Side chains at the interface of a minibinder and a DUF4440 domain

The surface that the binder covered was mostly a set of strands, with a neighboring loop and helix, on a DUF4440 domain-containing protein from Cytophagales. It offered aromatic and aliphatic side chains mixed with polar and charged ones. The binder was a minibinder of 76 residues in four helices.

Target sequence: MKSLLIPYCTLLSFVALAQQAPSKSQQEVQHTIITVFEALSNRDSVSLRNNCTTDVRFYEYGESWTIDTLIHRAIIKNTATDFKRTNKFEFINTTIKGDVAWATYNLTSTITSNGNERVVNWNETVILLRERKQWKLAVLQSTRVGK

Starting binder: SDSNMSPKQFLKQMEKNMKAEQKMLEKMDDDEIKEYFEDAGLDGDEKLKAYKEAKKKGQGPPEMLQAMLDMMENQR

Predicted complex (target, then binder):
């Protein structure tokens, strides 16, 4: 039984060493990304603008949106009284080089509106710029992935 | 400030995902395209119109990809 205990302890140590947590710098970048999506879920245009560069671009199949277009379509025109959106992120990679960062992640959104609930999955690619010590979203490209 | 992936690696993976989505959409009729976007929480009529306009103009990933690459490579 003691030989089984040794392999078991080794396996636990290996699993702990295989865990990857984002660095403090990566957490700051990821926090901006999460905050942008929280702003959209809360229909909070002030928070959205504060976390994006002035000329941020949103790319979604066939379109390039400014932040004004995004606010109009996702916040102003979103009149469903039962609207609720929650977002779960799985960050795949976050790369930081000076005042530029880029990241890719899987996003699972649970969306309720007009009496219906649905789950949608995306893979997204973002570029962020650090301005006055704050990470701000500069580009978001979104691709929907499998049903 | 750790770097795990190059700008070109990120953009190549993004482009692969976009091409897969484009191929799926190209097989759909107008009603299917509207439903695809409505399932994602978007306005299906607005997105269908934008999709048709983008196809008509020939707007494509190369211009977006170059802008993103320039941003990633020209920062410090």
């Amino acid at each position: 039984m003691k030989s089984l205990l040794i392999p078991y302890c080794t396996l636990l140590s290996f699993v702990a060493l295989a865990q990857q947590a984002p660095s403090k710098s990566q957490q700051e970048v990821q926090h901006t990304i999460i905050t942008v999506f929280e702003a959209l879920s809360n229909r909070d245009s002030v928070s959205l603008r504060n976390n994006c560069t002035t000329d941020v671009r949103f790319y979604e199949y066939g379109e390039s949106w400014t932040i004004d277009t995004l606010i109009h379509r996702a916040i102003i025109k979103n009149t469903a009284t039962d609207f609720k959106r929650t977002n779960k992120f799985e960050f795949i990679n976050t790369t930081i080089k000076g005042d530029v960062a880029w990241a890719t992640y899987n996003l699972t959104s649970t969306i309720t509106s007009n009496g219906n609930e649905r789950v949608v999955n995306w893979n997204e690619t973002v570029i962020l710029l650090r301005e006055r010590k704050q990470w701000k979203l500069a580009v978001l490209q979104s691709t929907r992935v499998g049903k | 400030s750790d770097s795990n992936m190059s700008p070109k690696q990120f953009l190549k993976q993004m482009e692969k995902n976009m091409k897969a989505e484009q191929k799926m959409l190209e097989k759909m009729d107008d009603d299917e395209i509207k439903e695809y976007f409505e399932d994602a929480g978007l306005d299906g009529d607005e997105k269908l119109k934008a999709y048709k306009e983008a196809k008509k103009k020939g707007q494509g990933p190369p211009e977006m990809l170059q802008a993103m690459l320039d941003m990633m490579e020209n920062q410090r």

At the start, the binder's first and fourth helices lay on strands bearing target W102, T125, I127 and V139. Its second helix reached target R118 and R144, and its third faced target E63, R73 and K77. Every structure and outcome here came from a model's prediction, and none from an experiment. Each variant was compared with the working design, the best one so far. Replacements always refer to the binder, and target residues are marked as such.

The first variant combined L25R and L42F. L25, in the first helix, had rested on target Y61, while the loop residue L42 only grazed target E60. Predicted binding was reduced, and the starting design was retained. R25 still lay on target Y61 and F42 reached target W65 and R73, but binder E21 lost its hydrogen bond to the backbone of target R144. A charge may have suited the tyrosine ring less than leucine did, though either replacement could have been responsible.

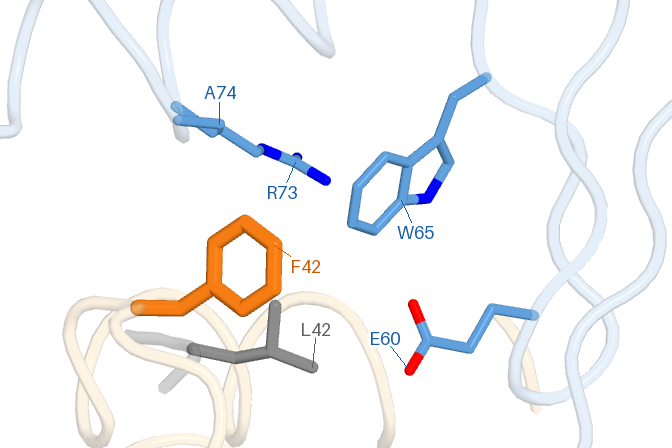
L42F beside target E60, W65, R73 and A74, with the old side chain gray, the new one orange and target residues blue. Here and below, any dashes link polar atoms that lie close in one sampled model; the text goes by what most predictions agree on, which may be fewer bonds.

M71F and M72F changed adjacent methionines in the fourth helix. Both had touched target I127, with M71 also on target V139 and M72 on target W102. The pair was predicted to diminish binding and was dropped. F72 kept the same partners, while F71 traded target V139 for target L129 and A138. The first helix lost contacts too, suggesting that rigid rings fitted this patch less easily than flexible methionines.

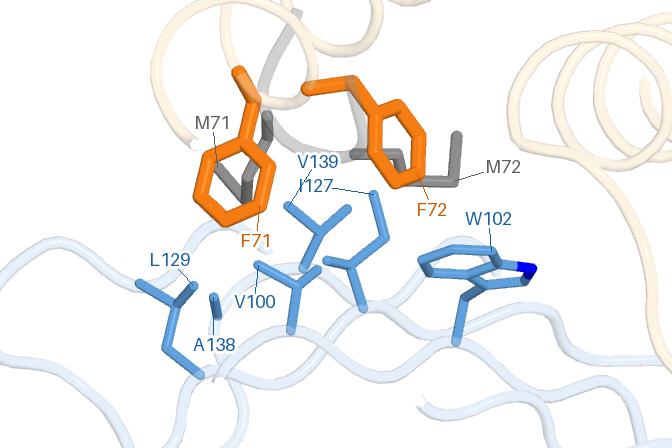
M71F and M72F with target W102, I127, L129, A138 and V139.

In the third helix, A50Q and Y51V replaced residues that lay against target E63 and Y61, respectively. Predicted binding was essentially unchanged, so the working design stood. Neither new residue held a steady contact, which suggested that the original ones had contributed little.

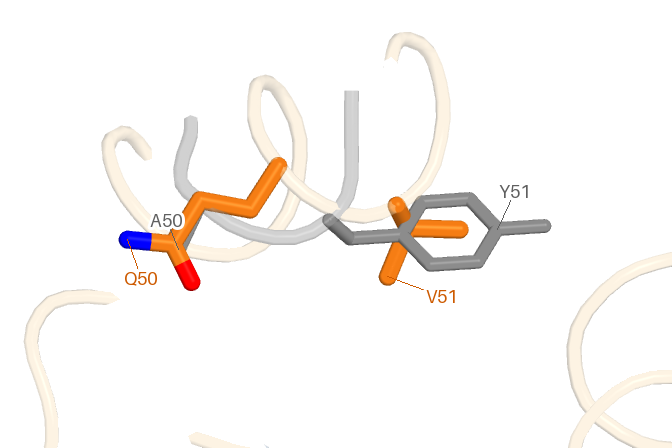
A50Q and Y51V, with the old binder overlaid on the new pose and no target residue near enough to draw.

Q9E came together with K47Q. Q9, in the first helix, had no lasting partner, whereas K47, in the third, formed a salt bridge with target E63. This variant was more likely to bind, by the model, and became the working design. E9 remained out of contact, and Q47 lay against target R73 and hydrogen-bonded to it. Removing a positive charge near that arginine may have helped, but the two replacements were not tested apart.

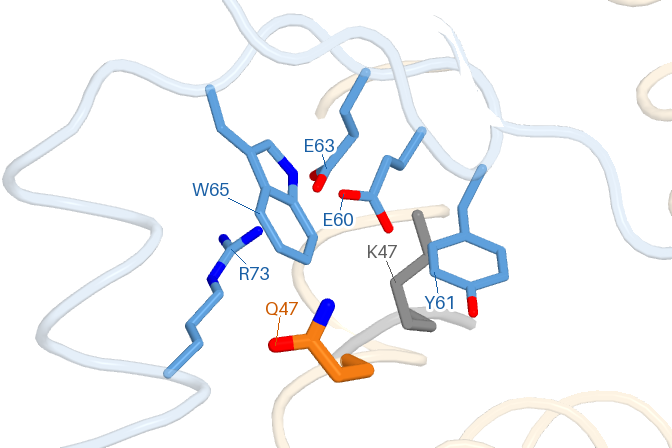
K47Q among target Y61, E63, W65 and R73.

E21F altered a first-helix glutamate that touched target Y61 and T143 and hydrogen-bonded to the backbone of that tyrosine. Predicted binding was sharply reduced, and the glutamate stayed. F21 touched the same residues, but a phenyl ring cannot supply that hydrogen bond. The site probably needed a polar group, less bulk, or both.

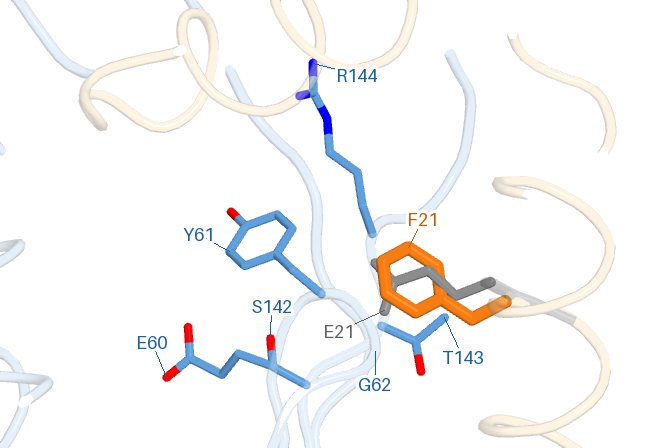
E21F near target Y61, G62, T143 and R144.

The next variant carried M14R and A40D. M14, in the first helix, had lain on target T125 and Q141, and A40, in the second, skimmed target I111, R118, W122 and R144. The model judged it less likely to bind, and it was set aside. R14 shifted from target Q141 toward target T104. D40 hydrogen-bonded to target Y61 but sat close to the like charge of target E60, and binder M5 lost its backbone hydrogen bonds. Charge repulsion and the loss of methionine's fit were both plausible causes.

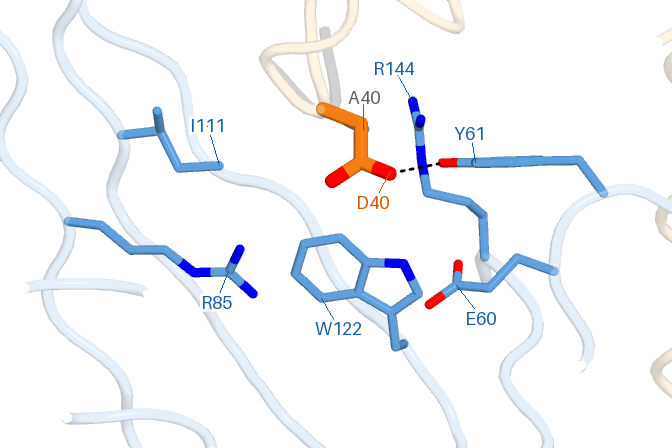
A40D with target E60, Y61, W122 and R144.

E21Q returned to the glutamate that lay between target Y61 and T143. Predicted binding stayed about level, and E21 was retained. Q21 touched target T143 and hydrogen-bonded to the backbone of target R144. Read alongside E21F, this implied that the charge was dispensable if a polar side chain of similar size remained.

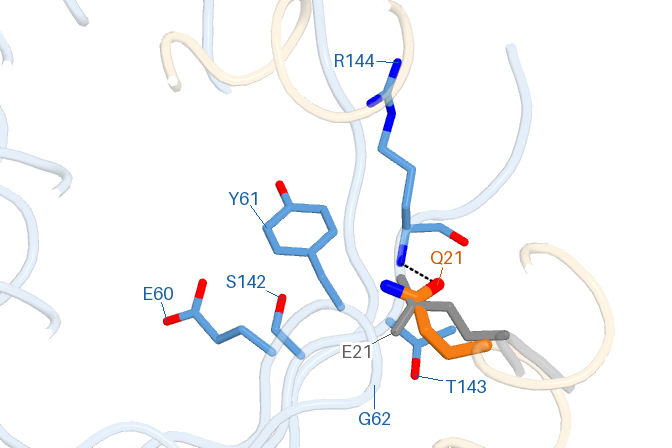
E21Q near target Y61, T143 and R144.

M14L, at the methionine on target T125 and Q141, was paired with Q59M, at a loop residue that brushed target G62. Together they were predicted to diminish binding, and neither was kept. L14 had the same partners as before, M59 had no steady one, and binder M18 came away from target Y59. The contacts explained little, although a preference for methionine's slender shape at position 14 would fit both variants there.

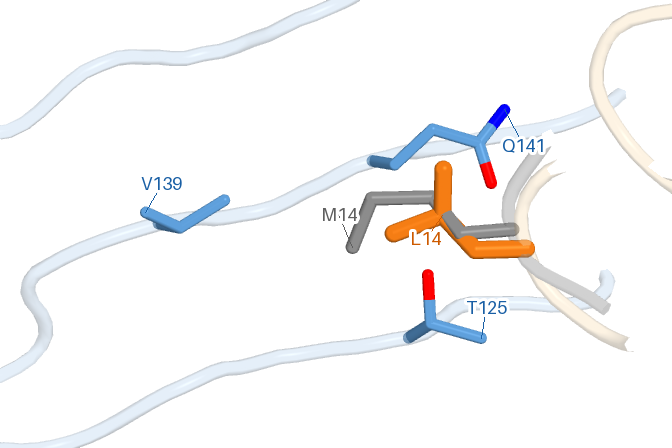
M14L against target T125, V139 and Q141.

Q22L and Y36L introduced leucines into the first and second helices. Q22 had no stable contact in the working design, while Y36 leaned on target R144 and hydrogen-bonded to it through the binder backbone. Predicted binding was improved, and both replacements were carried forward. L36 preserved those interactions and also reached target Y61, while L22 just grazed target G62. The smaller leucine may have fitted better between the target's tyrosine and arginine, although its effect was not isolated.

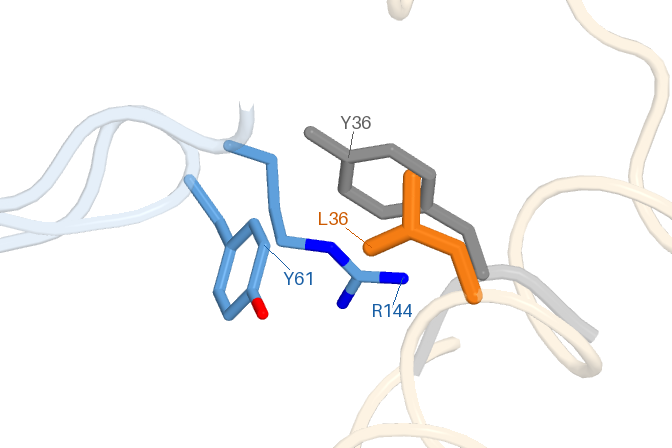
Y36L with target Y61 and R144.

L22R and M72R followed. L22 had only that light touch on target G62, and M72 rested on target W102 and I127. This variant was far less likely to bind, by the model, and was discarded. Neither arginine found a steady partner, and binder M68 lost target Y59 and V139. Placing a charge at the hydrophobic patch was the likelier cause, though L22R could have contributed.

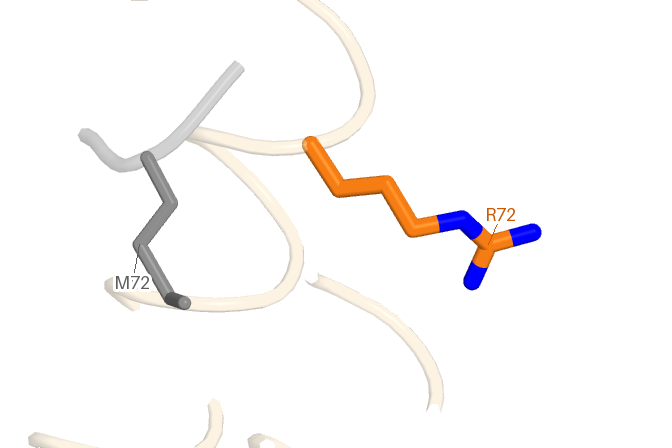
M72R, with the old binder overlaid on the new pose and no target residue close enough to show.

E46F replaced a third-helix glutamate that formed a salt bridge with target K77. It made no clear difference to predicted binding and was not adopted. F46 lay against target R73, and binder D43 came up against target K77. The salt bridge was apparently replaceable, as exposed ones often are.

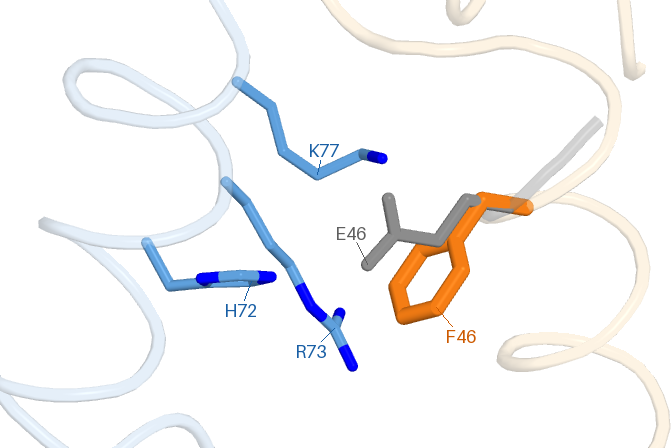
E46F beside target H72, R73 and K77.

S3E and R76K changed the two ends of the binder. The backbone of S3 had hydrogen-bonded to target N93 and T95, and R76 scarcely reached target D99. Predicted binding was much the same, leaving the working design in place. E3 only brushed the serine's former partners and K76 had no steady contact, so these ends probably mattered little.

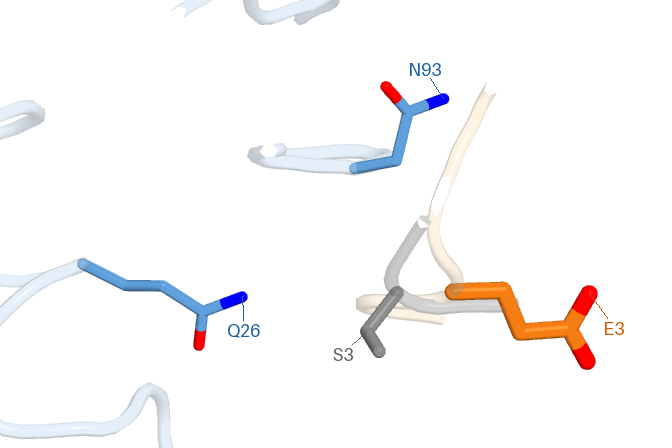
S3E with target Q26 and N93.

Q47A and Q59N shortened two glutamines. Q47 had touched and hydrogen-bonded to target R73, and Q59 lay on target G62. The variant was about as likely to bind, by the model, and was not taken up. A47 made no steady contact and N59 only a faint one. The earlier gain therefore probably owed less to the glutamine's hydrogen bond than to the removal of K47 or the arrival of E9.

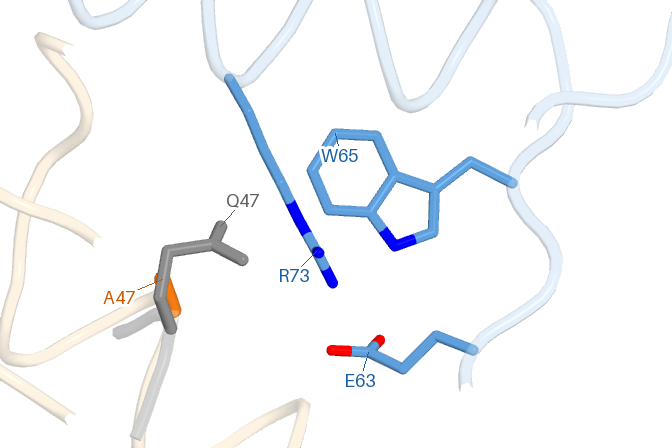
Q47A near target E63, W65 and R73.

E21F was then combined with Y51R. E21 now touched target Y61 and T143 and hydrogen-bonded to the backbones of target Y61 and R144, while Y51 skimmed target Y61 and E63. Predicted binding was reduced, and the variant was dropped. F21 touched target Y61, T143 and R144 without hydrogen bonds, and binder L36 lost its packing. R51 did bond to the backbone of target Y61. The result agreed with E21F alone, but the smaller drop could not be credited to R51, since the working design had changed in between.

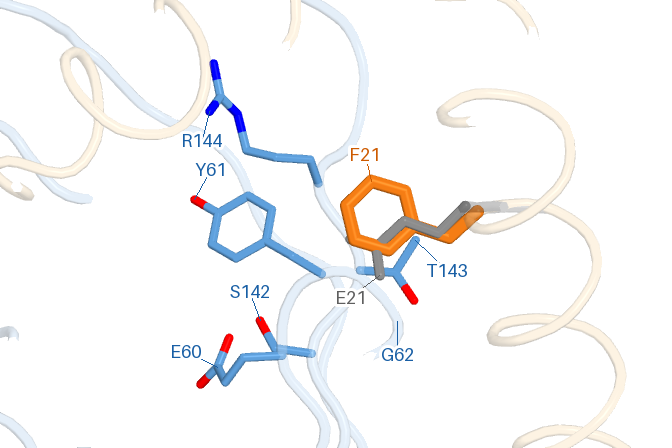
E21F with target Y61, S142, T143 and R144.

D2N accompanied F10Y. D2 had no regular partner, whereas F10, in the first helix, spread across target W102, A103, T125, V126 and I127. Predicted binding was effectively unchanged, and neither was retained. N2 stayed out of contact. Y10 kept target W102 and T125 and made hydrogen bonds to target N93, A103 and T104, while binder M5 lost its own. The gains and losses may have cancelled.

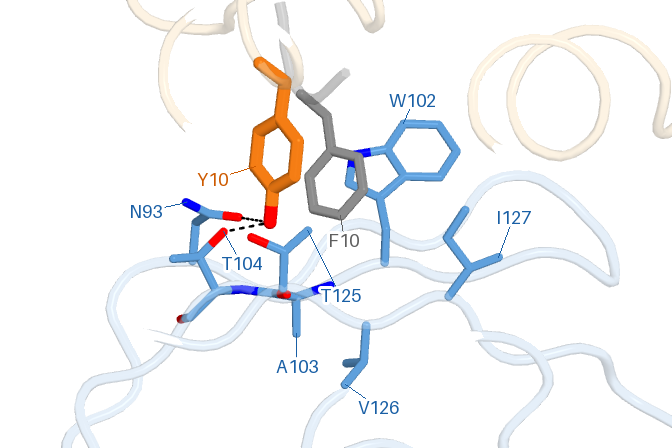
F10Y among target N93, W102, A103, T104 and T125.

M5Y and M18F exchanged methionines for aromatic residues. The backbone of M5, ahead of the first helix, had hydrogen-bonded to target T95 and W102, and M18, within that helix, lay on target Q141. The pair was predicted to diminish binding greatly and was rejected. Y5 touched target N93 and kept the bond to target W102 but not to target T95. F18 moved to target G62, and nearby binder E21 lost its bond to the backbone of target Y61. One or both rings may have been too bulky.

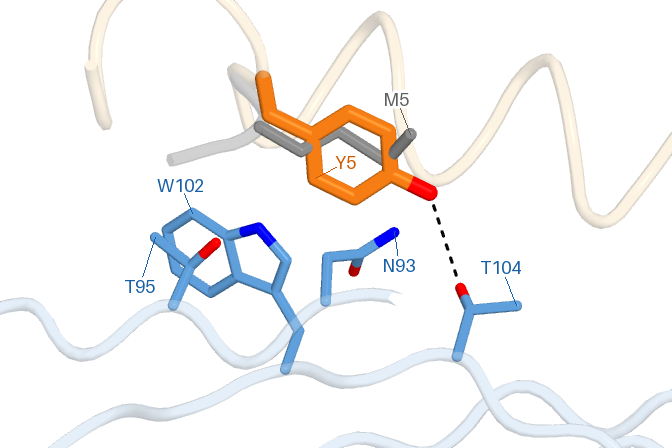
M5Y beside target N93, T95, W102 and T104.

N4A trimmed a loop residue that rested on target T95. Predicted binding hardly moved, and N4 remained. A4 only grazed target N93 and T95, so the asparagine's contact seemed expendable.

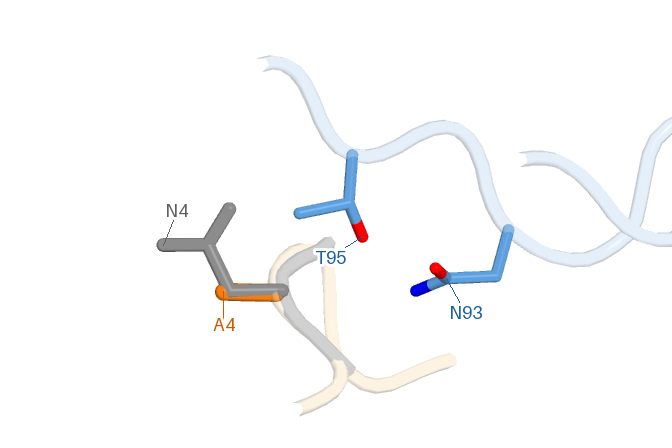
N4A with target N93 and T95.

A54S added a hydroxyl to a third-helix alanine that touched target E63. The model found it about equally likely to bind, and the alanine stayed. S54 kept that contact and hydrogen-bonded to the backbone of target G62, perhaps gaining no more than it gave up in bonds to water.

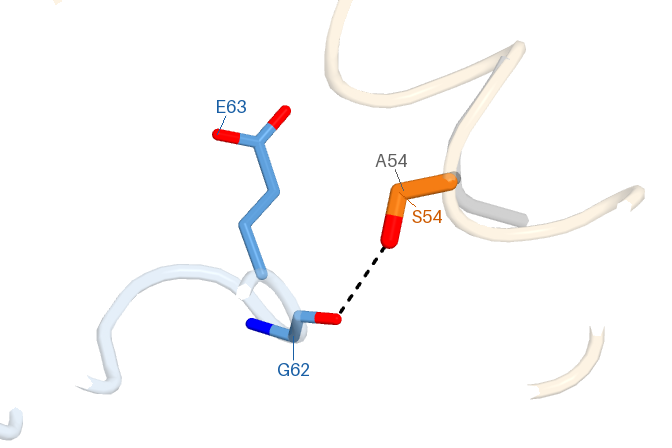
A54S next to target G62 and E63.

I33L changed a second-helix residue with no steady contact on the target. It was predicted to boost binding and entered the working design. L33 had no steady contact either, but binder F10 gained target T104, binder L42 gained target W65, and the backbone of binder E38 bonded to target R118. The effect was presumably indirect, since leucine favors helices more than isoleucine does and may have adjusted the binder's own packing.

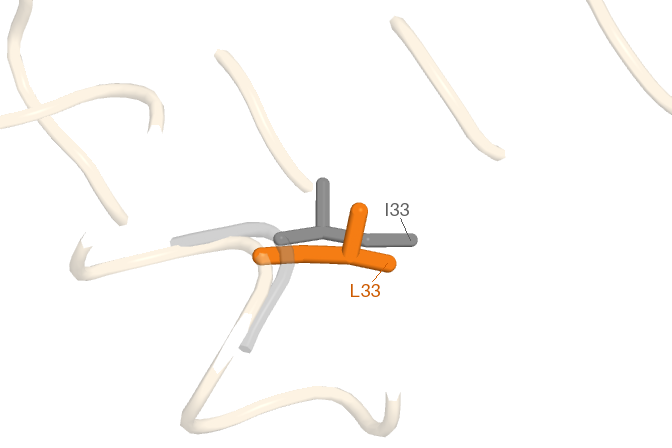
I33L, with no target residue near enough to be drawn.

That variant was the best overall. It carried Q9E, Q22L, I33L, Y36L and K47Q, and its predicted binding was greatly improved over the start, with a confidently modelled interface.

Final binder: SDSNMSPKEFLKQMEKNMKAELKMLEKMDDDELKELFEDAGLDGDEQLKAYKEAKKKGQGPPEMLQAMLDMMENQR

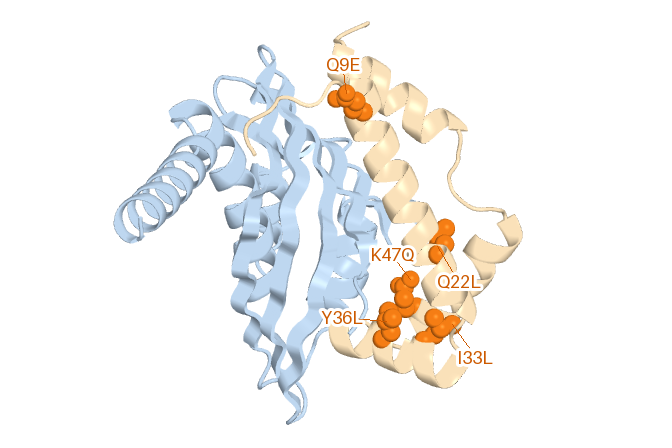
The final complex, with the target pale blue, the binder pale orange and side chains that differ from the start as orange spheres.

The predictions favored a hydrophobic face on the target's strands. That meant an aromatic ring at binder position 10 on target W102 and T125, methionines at 14 and 18 by target Q141, and methionines at 68, 71 and 72 around target I127, with the backbone of binder M5 bonded to target T95 and W102. Around target Y61 and R144, they favored glutamate or glutamine at binder position 21 and leucines at 25 and 36, supported by leucine at 33. Near target R73, a neutral residue at binder position 47 sufficed, while the binder's extreme ends and the exposed contacts of its third helix tolerated change.

The clearest thing to avoid was phenylalanine at binder position 21. With less certainty, because those replacements came in pairs, the predictions also disfavored rings in place of the interface methionines, arginine at hydrophobic contacts, and an acidic side chain beside target E60.